The target is the Miro domain of rat mitochondrial Rho GTPase 2: RSVLMCKVLGARGVGKSAFLQAFLGHSLGEARDRDAPEKLPTHTINTVRVSGQEKYLILCEVNADSLLDTSLDTTCDVACLMFDSSDPETFVQCATIYKRYYMDGQTPCLFISSKADLPEGVAPPGLSPAEFCRRHRLPAPASFSCLGPAQSSIDVFTQLATMATF

The starting binder is a 123-residue nanobody: EVQLVESGGGLVQPGGSLRLSCAASGFTFGKYFMSWVRQAPGKGLEWVAVIGRGGILIDYVDSVKGRFTISRDNAKKSLYLQMNSLRAEDTAVYYCARYSYDSGRRYYYMDVRGQGTLVTVSS

Folding the sequences together gives this model.
Amino acid sequence: RSVLMCKVLGARGVGKSAFLQAFLGHSLGEARDRDAPEKLPTHTINTVRVSGQEKYLILCEVNADSLLDTSLDTTCDVACLMFDSSDPETFVQCATIYKRYYMDGQTPCLFISSKADLPEGVAPPGLSPAEFCRRHRLPAPASFSCLGPAQSSIDVFTQLATMATF
Amino acid sequence: EVQLVESGGGLVQPGGSLRLSCAASGFTFGKYFMSWVRQAPGKGLEWVAVIGRGGILIDYVDSVKGRFTISRDNAKKSLYLQMNSLRAEDTAVYYCARYSYDSGRRYYYMDVRGQGTLVTVSS
Repeated sequence: RSVLMCKVLGARGVGKSAFLQAFLGHSLGEARDRDAPEKLPTHTINTVRVSGQEKYLILCEVNADSLLDTSLDTTCDVACLMFDSSDPETFVQCATIYKRYYMDGQTPCLFISSKADLPEGVAPPGLSPAEFCRRHRLPAPASFSCLGPAQSSIDVFTQLATMATF
Repeated sequence: EVQLVESGGGLVQPGGSLRLSCAASGFTFGKYFMSWVRQAPGKGLEWVAVIGRGGILIDYVDSVKGRFTISRDNAKKSLYLQMNSLRAEDTAVYYCARYSYDSGRRYYYMDVRGQGTLVTVSS
């Protein structure tokens, strides 16, 4: 497949819009700068290289405030569950989304922690992000930082596209 | 005022089953994460299972996964632990625990624990 869909789910304020904006800048030299500062879209598309092949990856923002909406379309090729590492309530929301919509399905899921510059919050026992992911045989949470996009950490966009390809 | 009272412990043979109950009073039960924790003789406190406010978010320590089931009934203000396929290493005092969220410090903590109920798994 040459076009992959990633839904980016999480509470308002965890950094979903910044994540989509960073993705717009992923392939510099395209007309991404003209789209980023005026209005942040809820969908964005860019190219990602997977095993030497270019693929289109679509990121679609979904707010966790819609958890009560049972008609929510969670269908995607890979789910990104974004939480603020300083606020365990945002992780609790992501873990709830995972359990409700993805745990018994076949869609790959990646948890992404944001705001690592703030003190890490304390989750309920058994529900720390790293422990939760380990127990559910998910990849360890990846980090995303607004302070230094795509430089000091793993290339999360490539990871998402790779997971969506398998 | 705020109370958690465990019951259902006892002596059981390996492979047997027990159902623990926890009756809560003095607070709005459905607003809190609840947990079962246990303490084996001569050991520290070990988290066993957690259940979220709406009963959807559930997790277990690896050693009991597939054998134990946590559940809650918010209308009856009760927490349960169904323990199947019991093993000698499950011998412990089991406590019902309530967790509160401190929004100012951004952490969850155990603020209330019951007196416990003893489970002994022995031939």

The site combines target helices, bearing Glu89, Val92, Lys99 and Arg135, with loops around Ser86 and from Gly121 to Leu127. The nanobody meets it with all three CDR loops and part of its framework. Residues are numbered sequentially along each chain, not by an antibody scheme. All structures and binding effects here are predicted by computation, and none has been measured.

## Round 1: CDR2 and CDR3 together

What does R53E+L57Y+Y101W do to the starting design? Predicted affinity falls sharply, so the start remains the running best.

Originally, binder Arg53 forms a salt bridge with target Glu89, binder Leu57 lies against target Ala95, Lys99 and Leu127, and binder Tyr101 hydrogen-bonds to target Asp87. The variant cannot be placed reliably. Charge repulsion and crowding by larger rings are both plausible causes.

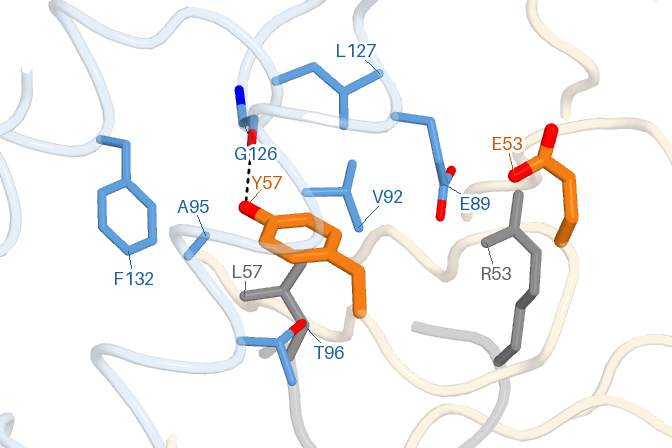
L57Y and R53E near target Glu89, Ala95 and Leu127, with old side chains in gray, new ones in orange and target residues in blue. Throughout, dashed lines are the polar contacts of just the one model drawn; a bond that most other predictions lack is treated as absent in the text.

## Round 2: Three neighbors in CDR3

How does R106S+Y107V+Y108L fare? It is predicted to impair binding severely and is dropped.

In the running best, all three binder residues touch target Val122, with Arg106 and Tyr108 making backbone hydrogen bonds to it. Their side chains also reach target Ser86 and Glu89, respectively. Smaller residues may leave this stretch poorly supported, though there is no dependable model of the new complex.

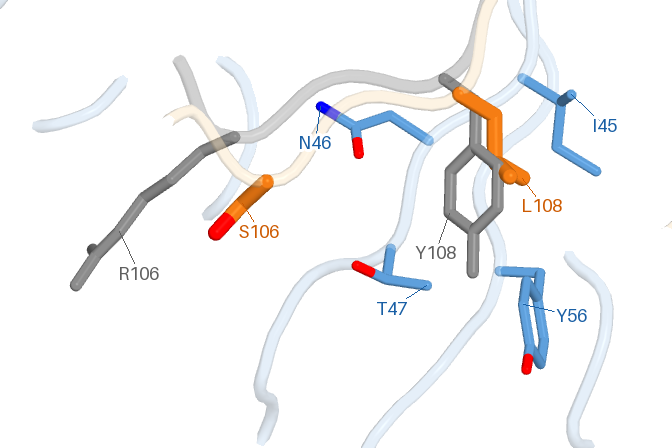
Y108L and R106S, with the old binder laid onto the new pose, beside target Ile45, Asn46, Thr47 and Tyr56.

## Round 3: Methionine at 33

What happens when F33M trades a ring for a flexible chain? Predicted affinity rises substantially, making this the running best.

Binder Met33 covers the same hydrophobic patch as the phenylalanine: target Val92, Pro124 and Leu127. Elsewhere, binder Ile56 gains contact with target Thr96 and Arg100, and binder Asp59 forms a salt bridge with target Arg135, while binder Tyr108 leaves target Ala123. Methionine's flexibility may let CDR2 settle closer.

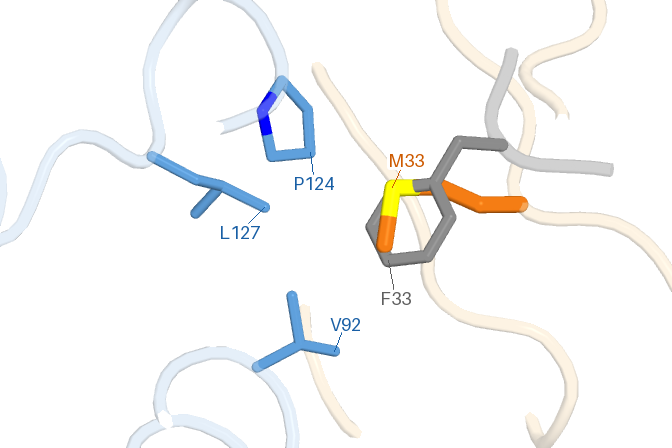
F33M beside target Val92, Pro124 and Leu127.

## Round 4: A charge at 56

Does I56E suit the site? The replacement is predicted to impair binding greatly, and the binder keeps Ile56.

Binder Glu56 still touches target Thr96 and now forms a salt bridge with target Arg100. But despite other new contacts, packing is lost between binder Met33 and target Pro124, binder Leu57 and target Lys99, and binder Arg106 and target Ser86. The ion pair may not repay those losses and the cost of stripping water from a carboxylate.

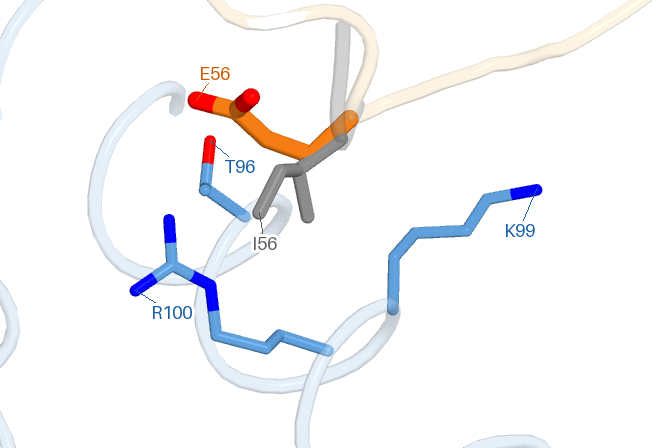
I56E with target Thr96, Lys99 and Arg100.

## Round 5: The hydroxyl at 108

What does removing a hydroxyl with Y108F change? Predicted affinity holds about level, so the tyrosine stays.

Binder Phe108 loses the hydrogen bond to target Glu89 but preserves the ring's contacts with target Pro88, Val92 and Pro124, along with the backbone bond to Val122. The hydroxyl therefore looks dispensable.

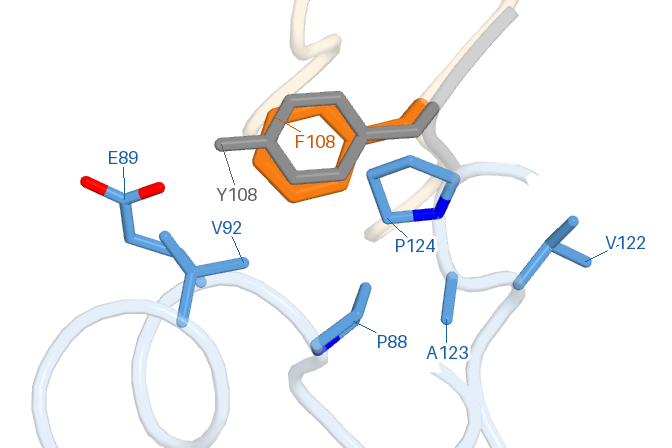
Y108F among target Pro88, Glu89, Val92 and Val122 to Pro124.

## Round 6: Methionine at 107

And if Y107M removes the neighboring ring? Predicted binding is essentially unchanged, as is the running best.

Binder Met107 rests against target Val122 just as the tyrosine does, suggesting that this contact needs no aromatic ring.

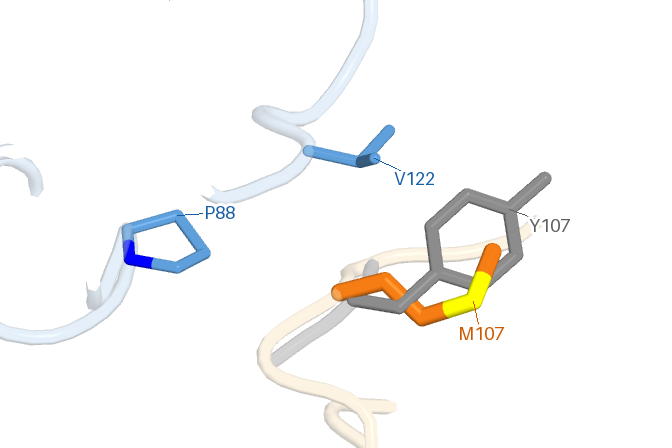
Y107M next to target Pro88 and Val122.

## Round 7: Serine at 106

What does R106S do on its own? Predicted affinity falls steeply, and the arginine is retained.

In the running best, binder Arg106 forms a salt bridge with target Asp84, hydrogen-bonds to target Ser86 and lies along target Asp87. Serine gives no trustworthy pose, probably because it is too short and lacks the charge to engage this acidic patch. This replacement could by itself account for round 2, although the background differs.

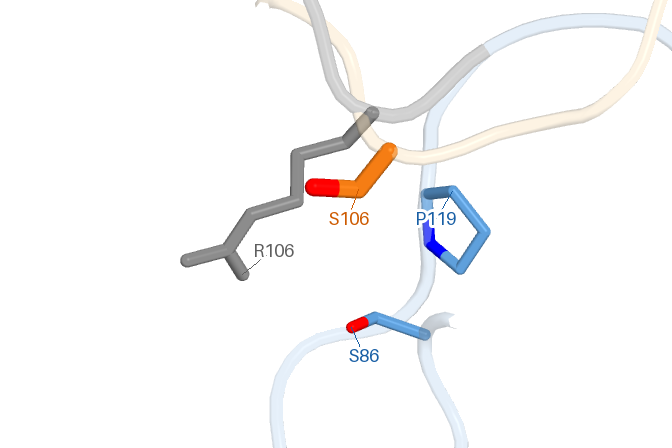
R106S, with the old binder overlaid on the new pose, near target Ser86 and Pro119.

## Round 8: CDR1 and CDR2 together

How does the binder take M33V+V50I+R53Y? The combination is predicted to impair binding heavily and is set aside.

Beforehand, binder Met33 and Val50 share target Leu127, while binder Arg53 pairs with target Glu89. Afterward, the binder's position is uncertain. Tyrosine removes the positive charge and valine has less reach than methionine, but their effects cannot be separated.

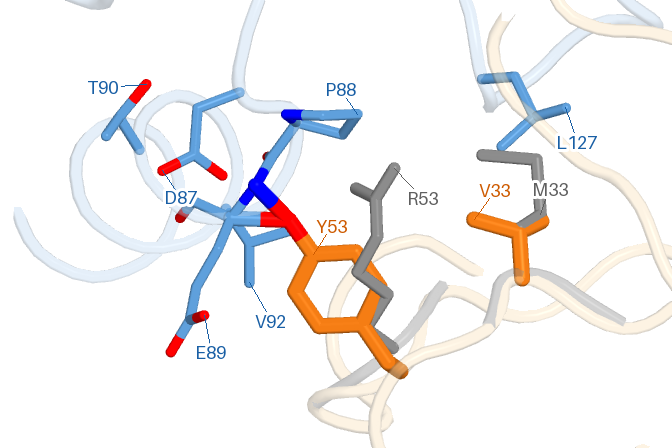
R53Y and M33V, with the old binder overlaid on the new pose, near target Glu89, Val92 and Leu127.

## Round 9: Isoleucine at 29

Does F29I make a difference? It is predicted to improve binding slightly and joins the running best.

Neither side chain makes lasting contact with the target. Binder Asp59 does gain packing against target Lys99, but that also appears in round 6 with no predicted benefit. The contacts leave this small gain unexplained.

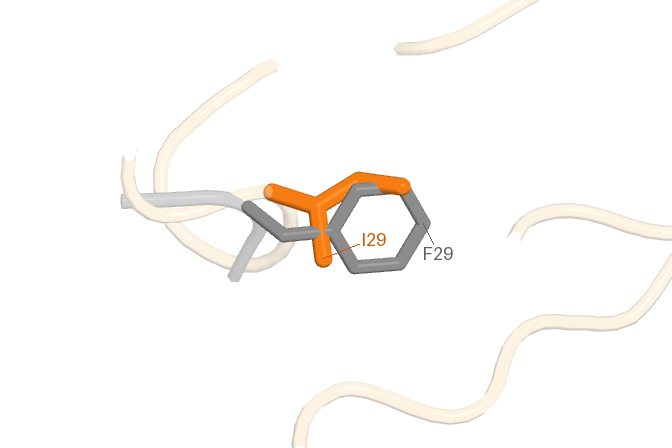
F29I, with no target residue close enough to draw.

## Round 10: Three tyrosines

What comes of Y101F+Y107G+Y108F? A large fall in predicted affinity leaves the running best in place.

No reliable complex emerges. The replacements remove the binder hydroxyls that bond to target Asp87 and Glu89, plus a side chain touching target Val122. Since Y108F alone is about neutral, suspicion falls on the lost Asp87 bond, a loop loosened by glycine, or the combination.

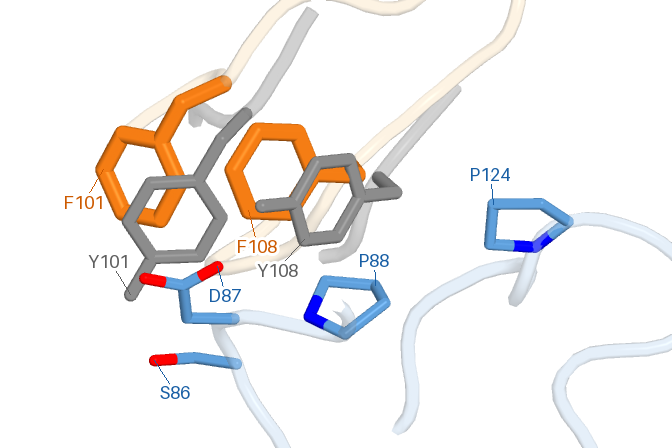
Y108F and Y101F, with the old binder laid onto the new pose, by target Ser86, Asp87, Pro88 and Pro124.

## Round 11: Revisiting 53, 57 and 101

Where does R53Y+L57D+Y101H lead? Predicted affinity falls far below the running best, and none of these is kept.

The variant has no convincing placement. Aspartate seems ill suited to binder Leu57's spot against target Ala95 and Leu127, and tyrosine cannot replace the salt bridge to target Glu89. Histidine may also miss the bond to target Asp87. Any of these could contribute.

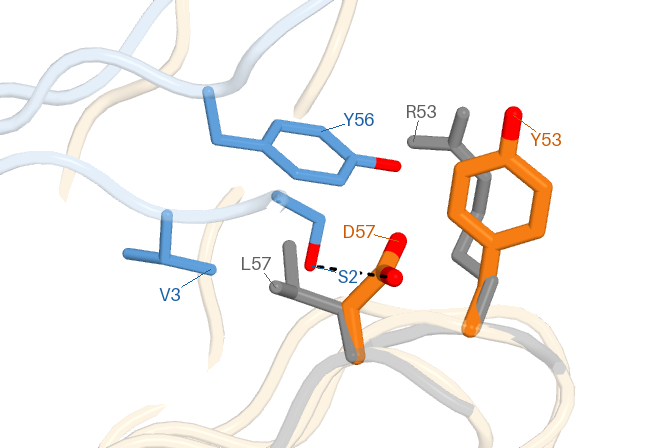
L57D and R53Y, with the old binder laid onto the new pose, near target Ser2, Val3 and Tyr56.

## Round 12: A charge in each loop

What about T28D+G54D+Y107R? Predicted affinity rises a little, and all three are carried forward.

Binder position 28 has no consistent target contact before or after. Binder Gly54 only grazes target Leu68, and its replacement also brushes target Leu67 and Thr96. Binder Arg107 keeps the contact with target Val122, perhaps through its hydrocarbon stem. No new salt bridge appears, and no single replacement can take the credit.

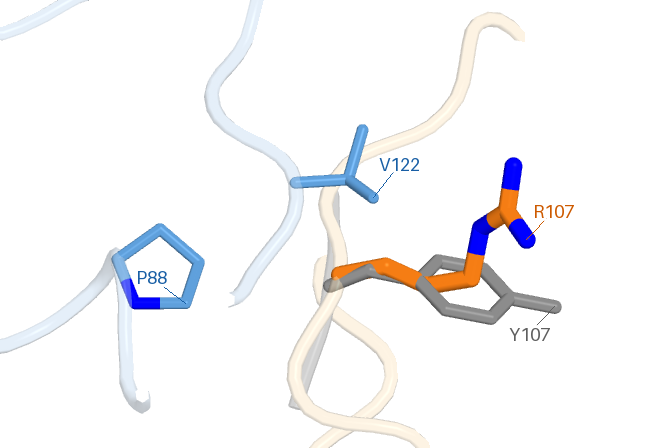
Y107R beside target Pro88 and Val122.

## Round 13: Glutamine at 58

How does the more polar I58Q compare? It is predicted to impair binding, so the isoleucine remains.

Either binder residue hydrogen-bonds to target Lys99 through its backbone. Farther along, however, binder Tyr60 loses its backbone bond to target Arg135, and binder Asp62 loses its salt bridge with target Arg134. The branched isoleucine may help hold this segment in shape.

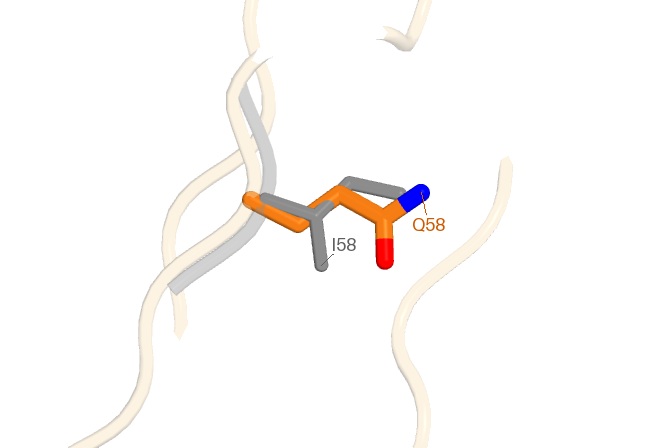
I58Q, with no target residue near enough to be shown.

## Round 14: Resizing CDR3 side chains

What is the effect of Y99S+R106H+Y108W? Predicted affinity hardly moves, and the running best stands.

Binder Ser99 only skims target Pro125, where the tyrosine makes firm contact. Binder His106 gives up the salt bridge to target Asp84 but stays against Ser86 and Asp87, bonding to the Ser86 backbone. Binder Trp108 loses target Glu89 and adds Ala123. Both backbone bonds to target Val122 survive. In this company, histidine seems to preserve a fit that serine at 106 does not.

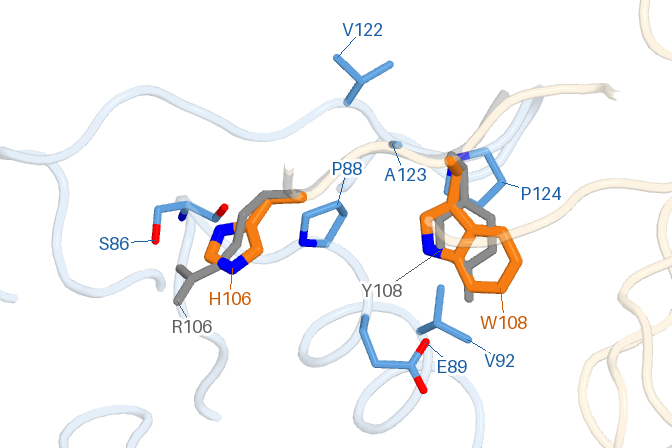
Y108W and R106H with target Ser86, Pro88, Glu89, Val92 and Val122 to Pro124.

## The resulting design

The best design overall comes from round 12 and carries T28D+F29I+F33M+G54D+Y107R: EVQLVESGGGLVQPGGSLRLSCAASGFDIGKYMMSWVRQAPGKGLEWVAVIGRDGILIDYVDSVKGRFTISRDNAKKSLYLQMNSLRAEDTAVYYCARYSYDSGRRRYYMDVRGQGTLVTVSS

Its interface is modelled with confidence, and its predicted binding is far better than the start's, with F33M the largest step.

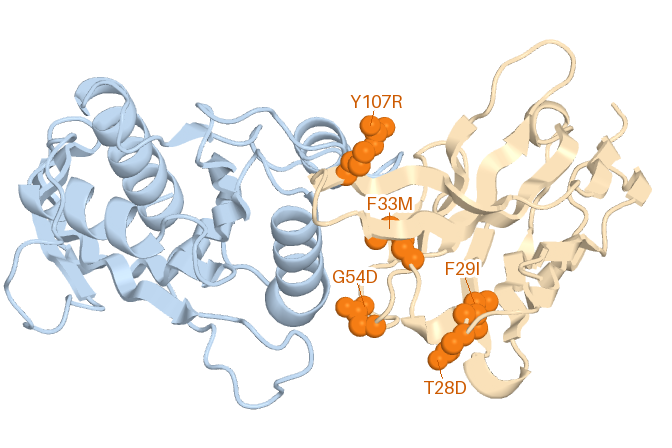
The final complex, with the target in pale blue, the binder in pale orange and side chains changed from the start as orange spheres.

## What this target wants

The predictions favor hydrophobic cover for target Val92, Pro124 and Leu127, with methionine preferred to phenylalanine at binder position 33. They also favor isoleucine over glutamate at binder 56, despite the available salt bridge, and over glutamine at 58.

In CDR3, they favor backbone pairing with target Val122, supported by an aromatic ring at binder 108 and a sizable polar residue at 106: arginine, or possibly histidine, but not serine. Binder 107 accepts tyrosine, methionine or arginine.

Around these contacts, the favored models match charges, pairing binder Arg53 with target Glu89, and binder Asp59 and Asp62 with target Lys99, Arg134 and Arg135. Binder Arg53, Leu57 and Tyr101 are changed only in combinations, so their individual worth is uncertain, but every such combination sharply lowers predicted affinity. The cautious choice is to avoid replacing them.